Substitutions in a minibinder against a Bacillaceae DUF4176 protein

The binder covered a surface of the target, a DUF4176 domain-containing protein from Bacillaceae, where a tryptophan-bearing loop met strands and short helical segments. Aromatic and aliphatic side chains shared this surface with several charged ones. Binding was never measured, and all structures and outcomes described here were computed by a structure prediction model.

Target sequence: MVKIEVEKETLLPIGSVVRFKSWEQLVMIYGRKQMDSKTKEEWDYVACYYPIGNISTEYNLFFNHEHVSEIVFTGYINDEEIKLSEDLKR

Starting binder, 91 residues: SRLAPFSELTREGLERVYDFMRRVYQVMIASDTPEEAKRKIRALAREFGKRAESDAERRSGEIVAAVAIALLEQGTGAFSRFLAEFLRHLQ

Predicted starting complex, target first:
Amino acid sequence: MVKIEVEKETLLPIGSVVRFKSWEQLVMIYGRKQMDSKTKEEWDYVACYYPIGNISTEYNLFFNHEHVSEIVFTGYINDEEIKLSEDLKR
Amino acid sequence: SRLAPFSELTREGLERVYDFMRRVYQVMIASDTPEEAKRKIRALAREFGKRAESDAERRSGEIVAAVAIALLEQGTGAFSRFLAEFLRHLQ
């Protein structure tokens, strides 16, 4: 049984603001399916702290969809975003 | 700055403290509860302190852990200011 195929079928649009289970800090997703150059690991999302924004890549946070506890704001979705999201899930 | 140990670190020491801080971030992101995160952060801080190569490095690790635990208890915003201060010293 698949509890919910959330990770397989969900890739939040950039601009989404989310929160984690144990930590109330809001973050805004600005990239998806990106490699952390320091560890060489690929992650579903890269985000900056909300509302301070992306001061530099040294502040970025990498995480996967399963780490998201709450979606406070869903980013803008149009046909171009839908097409890109399908390509990124491959 | 008011986080004086950071200014006393070598470049290598700052990088080790930054790496420690990234590990703390991952615990905060991945933990199921604030209590789990705090417990893991305290354990990480003890190990960092044992391996620290200077008193400034040890104190820097203690500050990182204390700030992270306080943020888990008090909410958003303050961690961004802590990061900005730390990165100013790293640059």

In the starting model, Ile29 on the binder's first helix lay against target Phe20, Trp23, Leu61 and His67. Binder Met28, Leu72 and Phe79 also gathered around target Trp23, and the fourth helix covered target Tyr49 and Tyr59. Each trial was compared with the working design, the best sequence up to that point.

In the first trial, Tyr25Gln was predicted to bind far better. The tyrosine, on the first helix, had rested against target Leu61. Glutamine kept that contact, added one with target Trp23 and hydrogen-bonded to target Tyr49, while binder Arg22 no longer sat near the like charge of target Lys38. A slimmer side chain with a polar tip probably suited the space beside the Tyr49 hydroxyl. The substitution was carried forward.

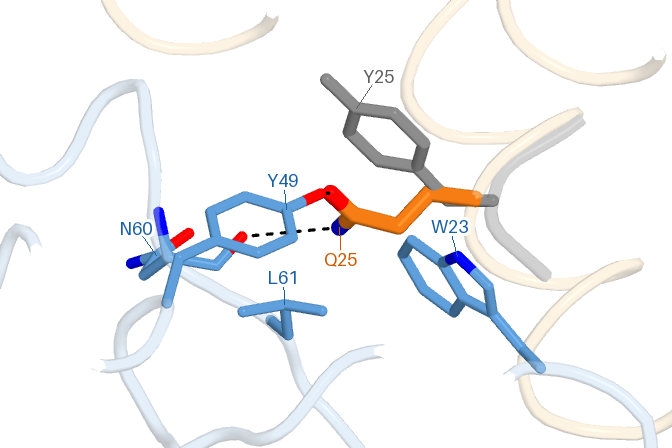
Tyr25Gln with target Trp23, Tyr49, Asn60 and Leu61, showing the old side chain in gray, the new one in orange and target residues in blue. Only one of the repeated predictions is pictured each time, with dashes for its possible hydrogen bonds; the text goes by what most predictions agree on, which may be fewer bonds.

Met28Arg, further along the same helix, was expected to hurt greatly. Methionine had lain against target Trp23 and made a backbone hydrogen bond to target Ser22. The variant could not be placed reliably on the target, so a mismatch between the long, charged arginine and this nonpolar contact was only an inference.

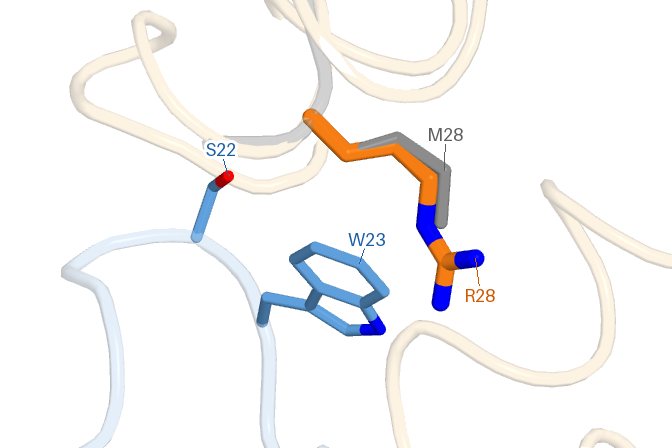
Met28Arg with target Ser22 and Trp23.

On the fourth helix, Phe79Lys left predicted binding about the same. The ring had touched target Trp23 and Tyr49, whereas lysine found no lasting partner. The first helix also traded several polar contacts for packing against target Tyr59 and Lys38, which may have offset the loss. Phe79 was retained.

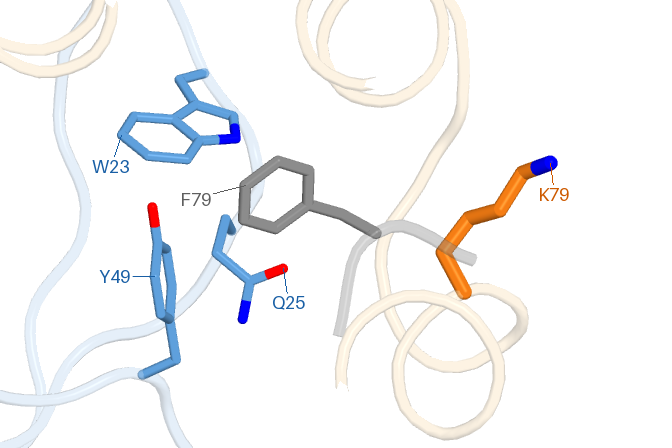
Phe79Lys with target Trp23, Gln25 and Tyr49.

The Arg22Ser variant was predicted to bind worse. In the working design, this first-helix arginine hydrogen-bonded to both the backbone and the side chain of target Asn60. Serine only grazed target Lys38 and was probably too short to replace those bonds.

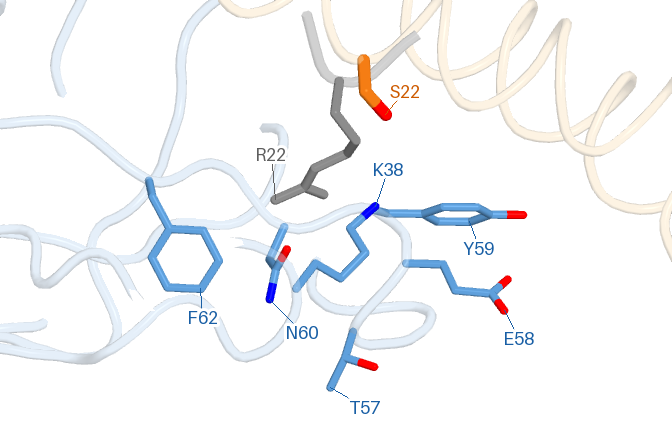
Arg22Ser with target Lys38, Glu58, Tyr59 and Asn60.

Ala37Gln, on the second helix, was expected to hurt severely. Alanine had just brushed target Ser22, and the glutamine variant gave no dependable model of the complex. There may have been too little room for a longer side chain beside the target loop.

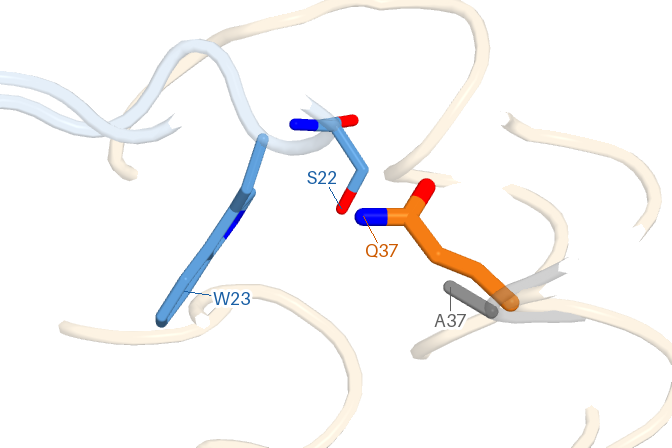
Ala37Gln laid onto the earlier design's pose, with target Ser22 and Trp23.

With Ile29Asn, the design was predicted to bind far worse. Isoleucine had reached from the first helix to target Phe20, Trp23, Leu61, Phe63 and His67. The variant's placement was uncertain, but a small polar amide would plausibly fill this largely hydrophobic patch poorly and be costly to bury.

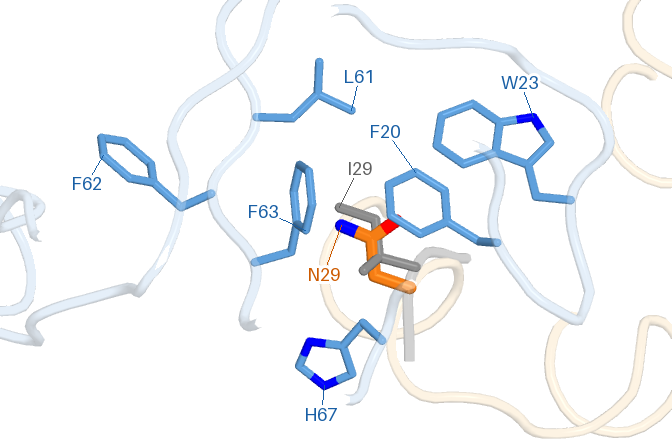
Ile29Asn laid onto the earlier design's pose, with target Phe20, Trp23, Leu61, Phe63 and His67.

Gln25Ser was expected to hurt. Like glutamine, serine touched target Trp23 and hydrogen-bonded to target Tyr49, but it lost target Leu61. The binder shifted, and its Tyr18 gave up a hydrogen bond and packing with target Glu58 for contact with target Tyr59. The shorter side chain may have reached Tyr49 only at the expense of the surrounding fit.

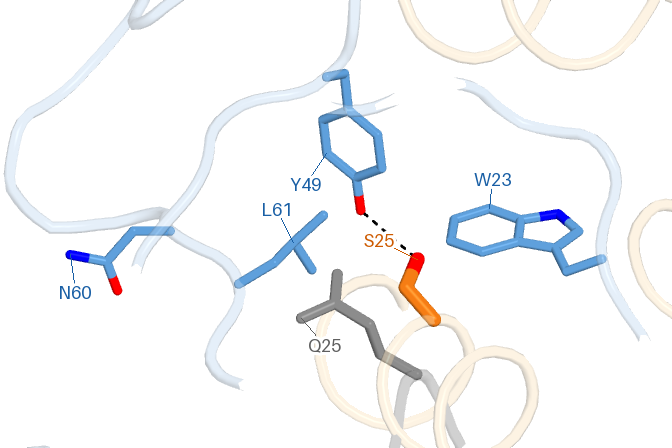
Gln25Ser with target Trp23, Tyr49, Asn60 and Leu61.

Ser80Ala, on the fourth helix, was expected to help greatly. Serine had made only glancing contact with target Ile52, while alanine settled against target Tyr49. A methyl group probably suited the aromatic ring better than a hydroxyl did, and alanine also favors helices. It joined Gln25 in the working design.

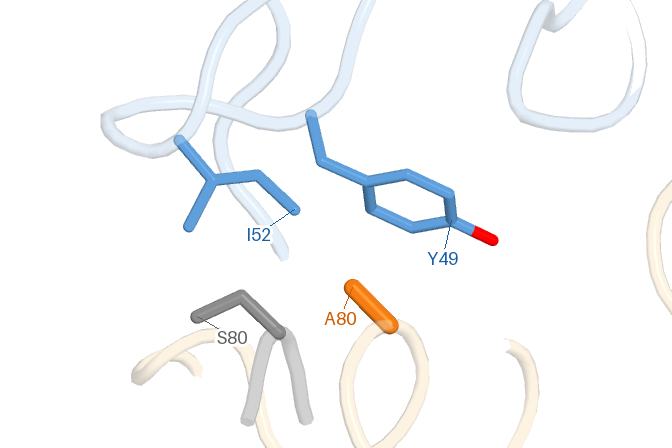
Ser80Ala with target Tyr49 and Ile52, the old binder laid onto the new pose.

Later in that helix, Phe86Leu was predicted to bind worse. Phenylalanine had no consistent target contact, and leucine scarcely reached target Tyr59. Elsewhere, binder Gln26, Ala84 and Leu87 lost their packing against target Trp43, Tyr59 and Glu58, respectively, while other contacts formed. The effect therefore appeared indirect.

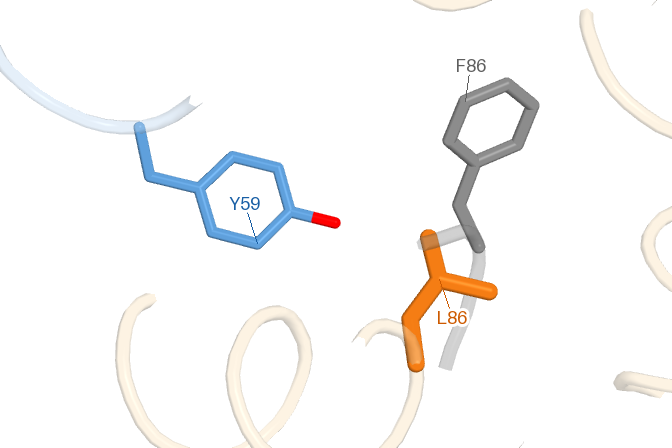
Phe86Leu with target Tyr59.

The third-helix substitution Leu72Glu was expected to hurt. Leucine had leaned on target Trp23 and shared a backbone-to-backbone hydrogen bond with target Glu24. Glutamate held neither, and binder Ile29 lost contact with target Phe63. A carboxylate was probably a poor neighbor for both the tryptophan ring and the acidic Glu24.

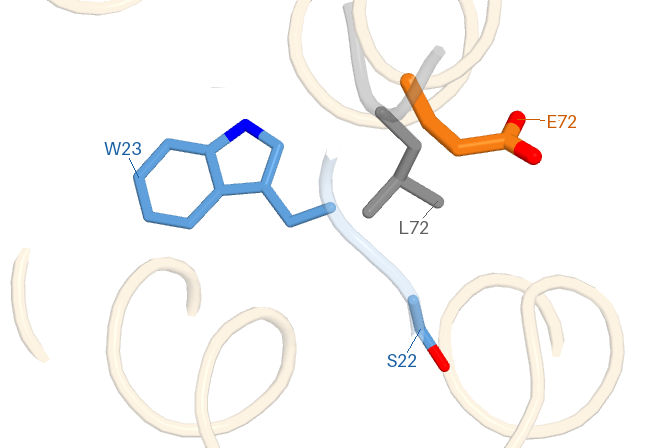
Leu72Glu with target Ser22 and Trp23.

Ile29Val was predicted to bind worse. Valine preserved the contacts with target Phe20, Trp23, Phe63 and His67 but no longer reached Leu61. Taken with the larger penalty for asparagine, this suggested that the patch favored both hydrophobic character and the full length of isoleucine.

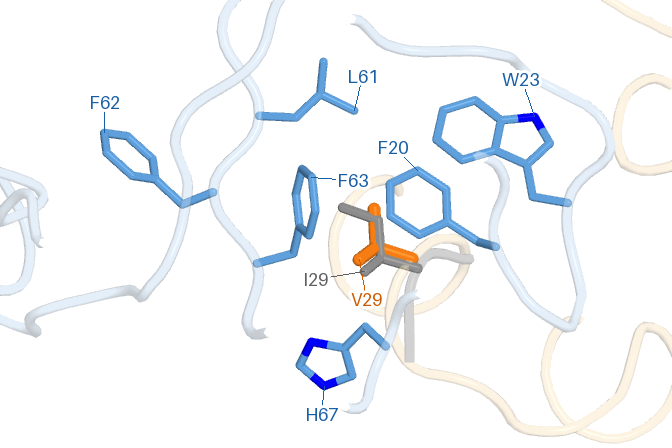
Ile29Val with target Phe20, Trp23, Leu61, Phe63 and His67.

Met21Ile, on the first helix, was expected to help. Neither residue kept up a contact with the target. The neighboring binder Arg22 lost a hydrogen bond to target Asn60 and came to lie against the like-charged target Lys38, so the contacts did not explain the gain. Ile21 was carried forward with Gln25 and Ala80.

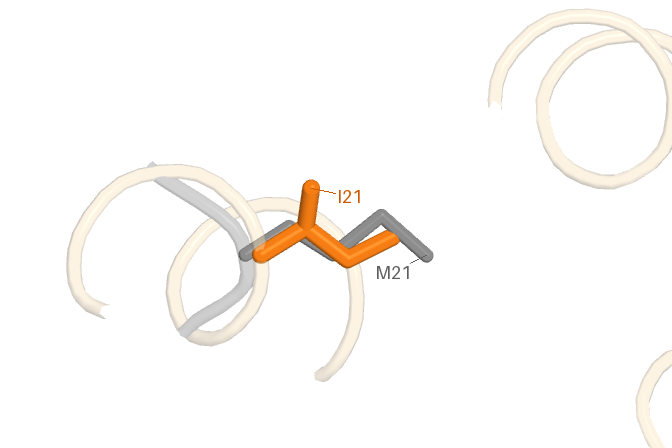
Met21Ile, with no target residue close enough to be drawn.

Repeated on this new working design, Phe86Leu made essentially no difference to predicted binding. Leucine again only skimmed target Tyr59. The first helix gained packing against that tyrosine but lost its salt bridges to target Asp36 and Lys38. The cost of this substitution seemed to depend on the surrounding sequence, and Phe86 stayed.

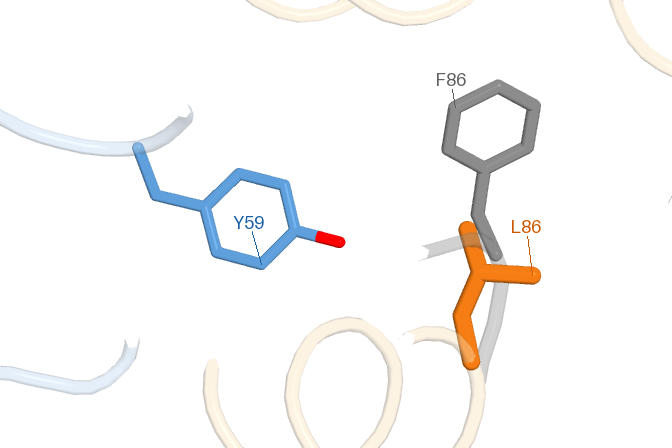
Phe86Leu with target Tyr59.

The Gln25Phe variant was predicted to bind far worse. Phenylalanine still touched target Leu61 but could not make glutamine's hydrogen bond to target Tyr49. The backbone bond between binder Leu72 and target Glu24 also disappeared, as did contact between binder Ala84 and target Tyr59. As with the original tyrosine, an aromatic ring appeared ill suited here.

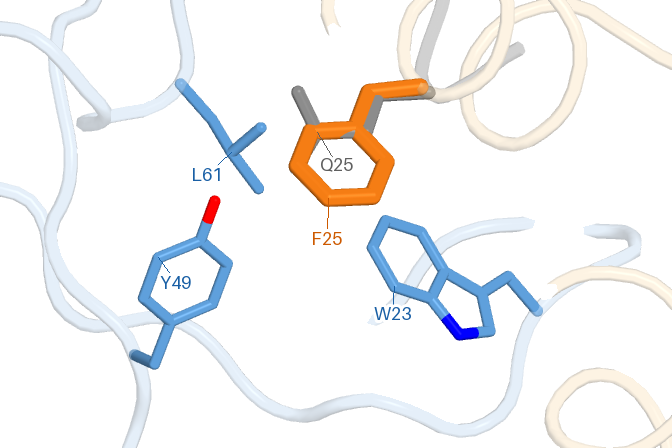
Gln25Phe with target Trp23, Tyr49 and Leu61.

Met28Trp was expected to hurt a great deal. Tryptophan maintained methionine's contact with target Trp23 and added a backbone hydrogen bond to target Ser22. However, binder Ile29 parted from target Trp23, and binder Leu72 lost its bond to target Glu24. The bulky ring probably crowded its neighbors, and excess size could also have contributed to the arginine result.

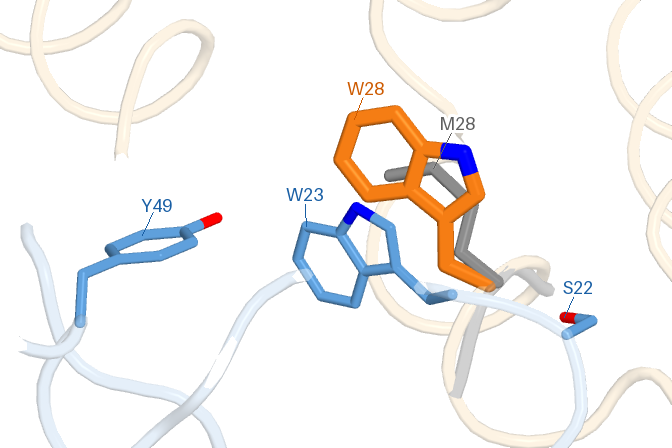
Met28Trp with target Ser22, Trp23 and Tyr49.

Asp32Ala, in the loop after the first helix, was predicted to bind about as well as the working design. Aspartate's salt bridge to target Lys21 gave way to faint contact with target Lys21 and Ser22. The ion pair apparently contributed little, as is common where water competes for the charges. Asp32 was kept.

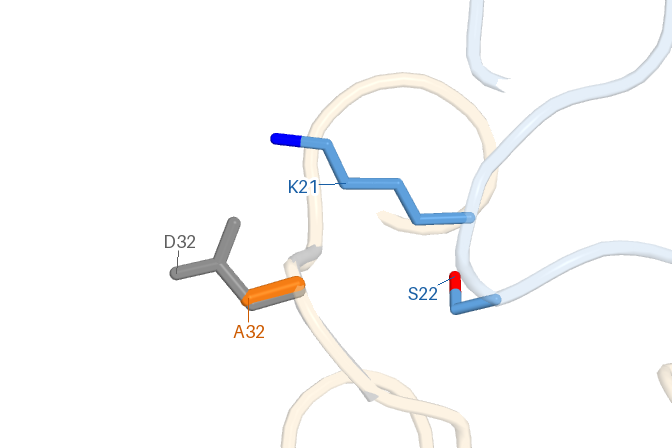
Asp32Ala with target Lys21 and Ser22.

Gln25Glu was expected to hurt. Glutamate kept the hydrogen bond to target Tyr49 and both bonded to and lay against target Tyr59, but it left target Leu61. Among other rearrangements, binder Tyr18 lost target Glu58, and binder Arg22 lost its salt bridge to target Asp36. Since glutamate and glutamine are nearly the same size, the charge was the likely cause.

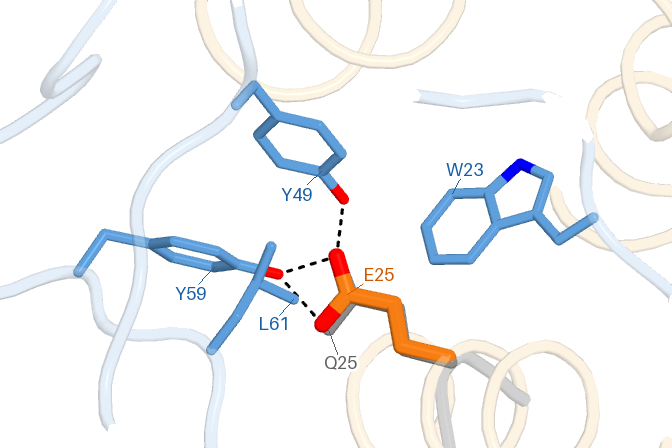
Gln25Glu with target Trp23, Tyr49, Tyr59 and Leu61.

The best design of the series carried Met21Ile/Tyr25Gln/Ser80Ala. It was predicted to bind far better than the starting binder, and its interface was modelled with confidence.

Final binder sequence: SRLAPFSELTREGLERVYDFIRRVQQVMIASDTPEEAKRKIRALAREFGKRAESDAERRSGEIVAAVAIALLEQGTGAFARFLAEFLRHLQ

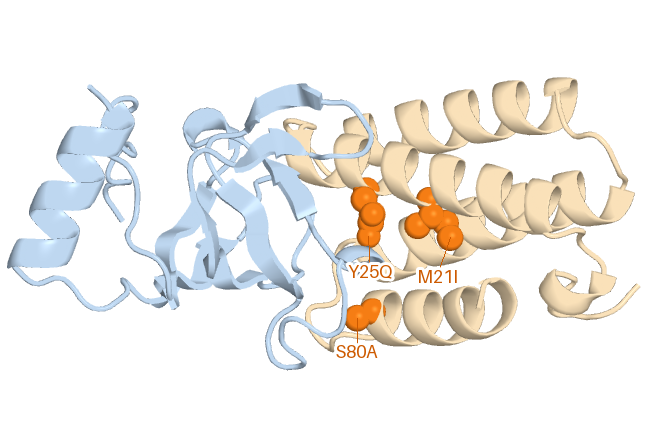
The final complex, with the target in pale blue, the binder in pale orange and the side chains of Met21Ile/Tyr25Gln/Ser80Ala as orange spheres.

Overall, the predictions favored closely fitted nonpolar side chains around target Trp23, with isoleucine at binder position 29, methionine at 28 and leucine at 72. Beside target Tyr49 they favored alanine at binder position 80 and neutral glutamine at 25, the only residue tried there that both hydrogen-bonded to Tyr49 and touched target Leu61. They also preferred a long arginine at binder position 22, a small alanine at 37 and, for unclear reasons, isoleucine at 21, while positions 79 and 32 tolerated the substitutions tried. The changes to avoid in the binder, on these predictions, were an aromatic, short or acidic residue at 25, arginine or tryptophan at 28, a polar or smaller residue at 29, serine at 22, added bulk at 37 and a negative charge at 72.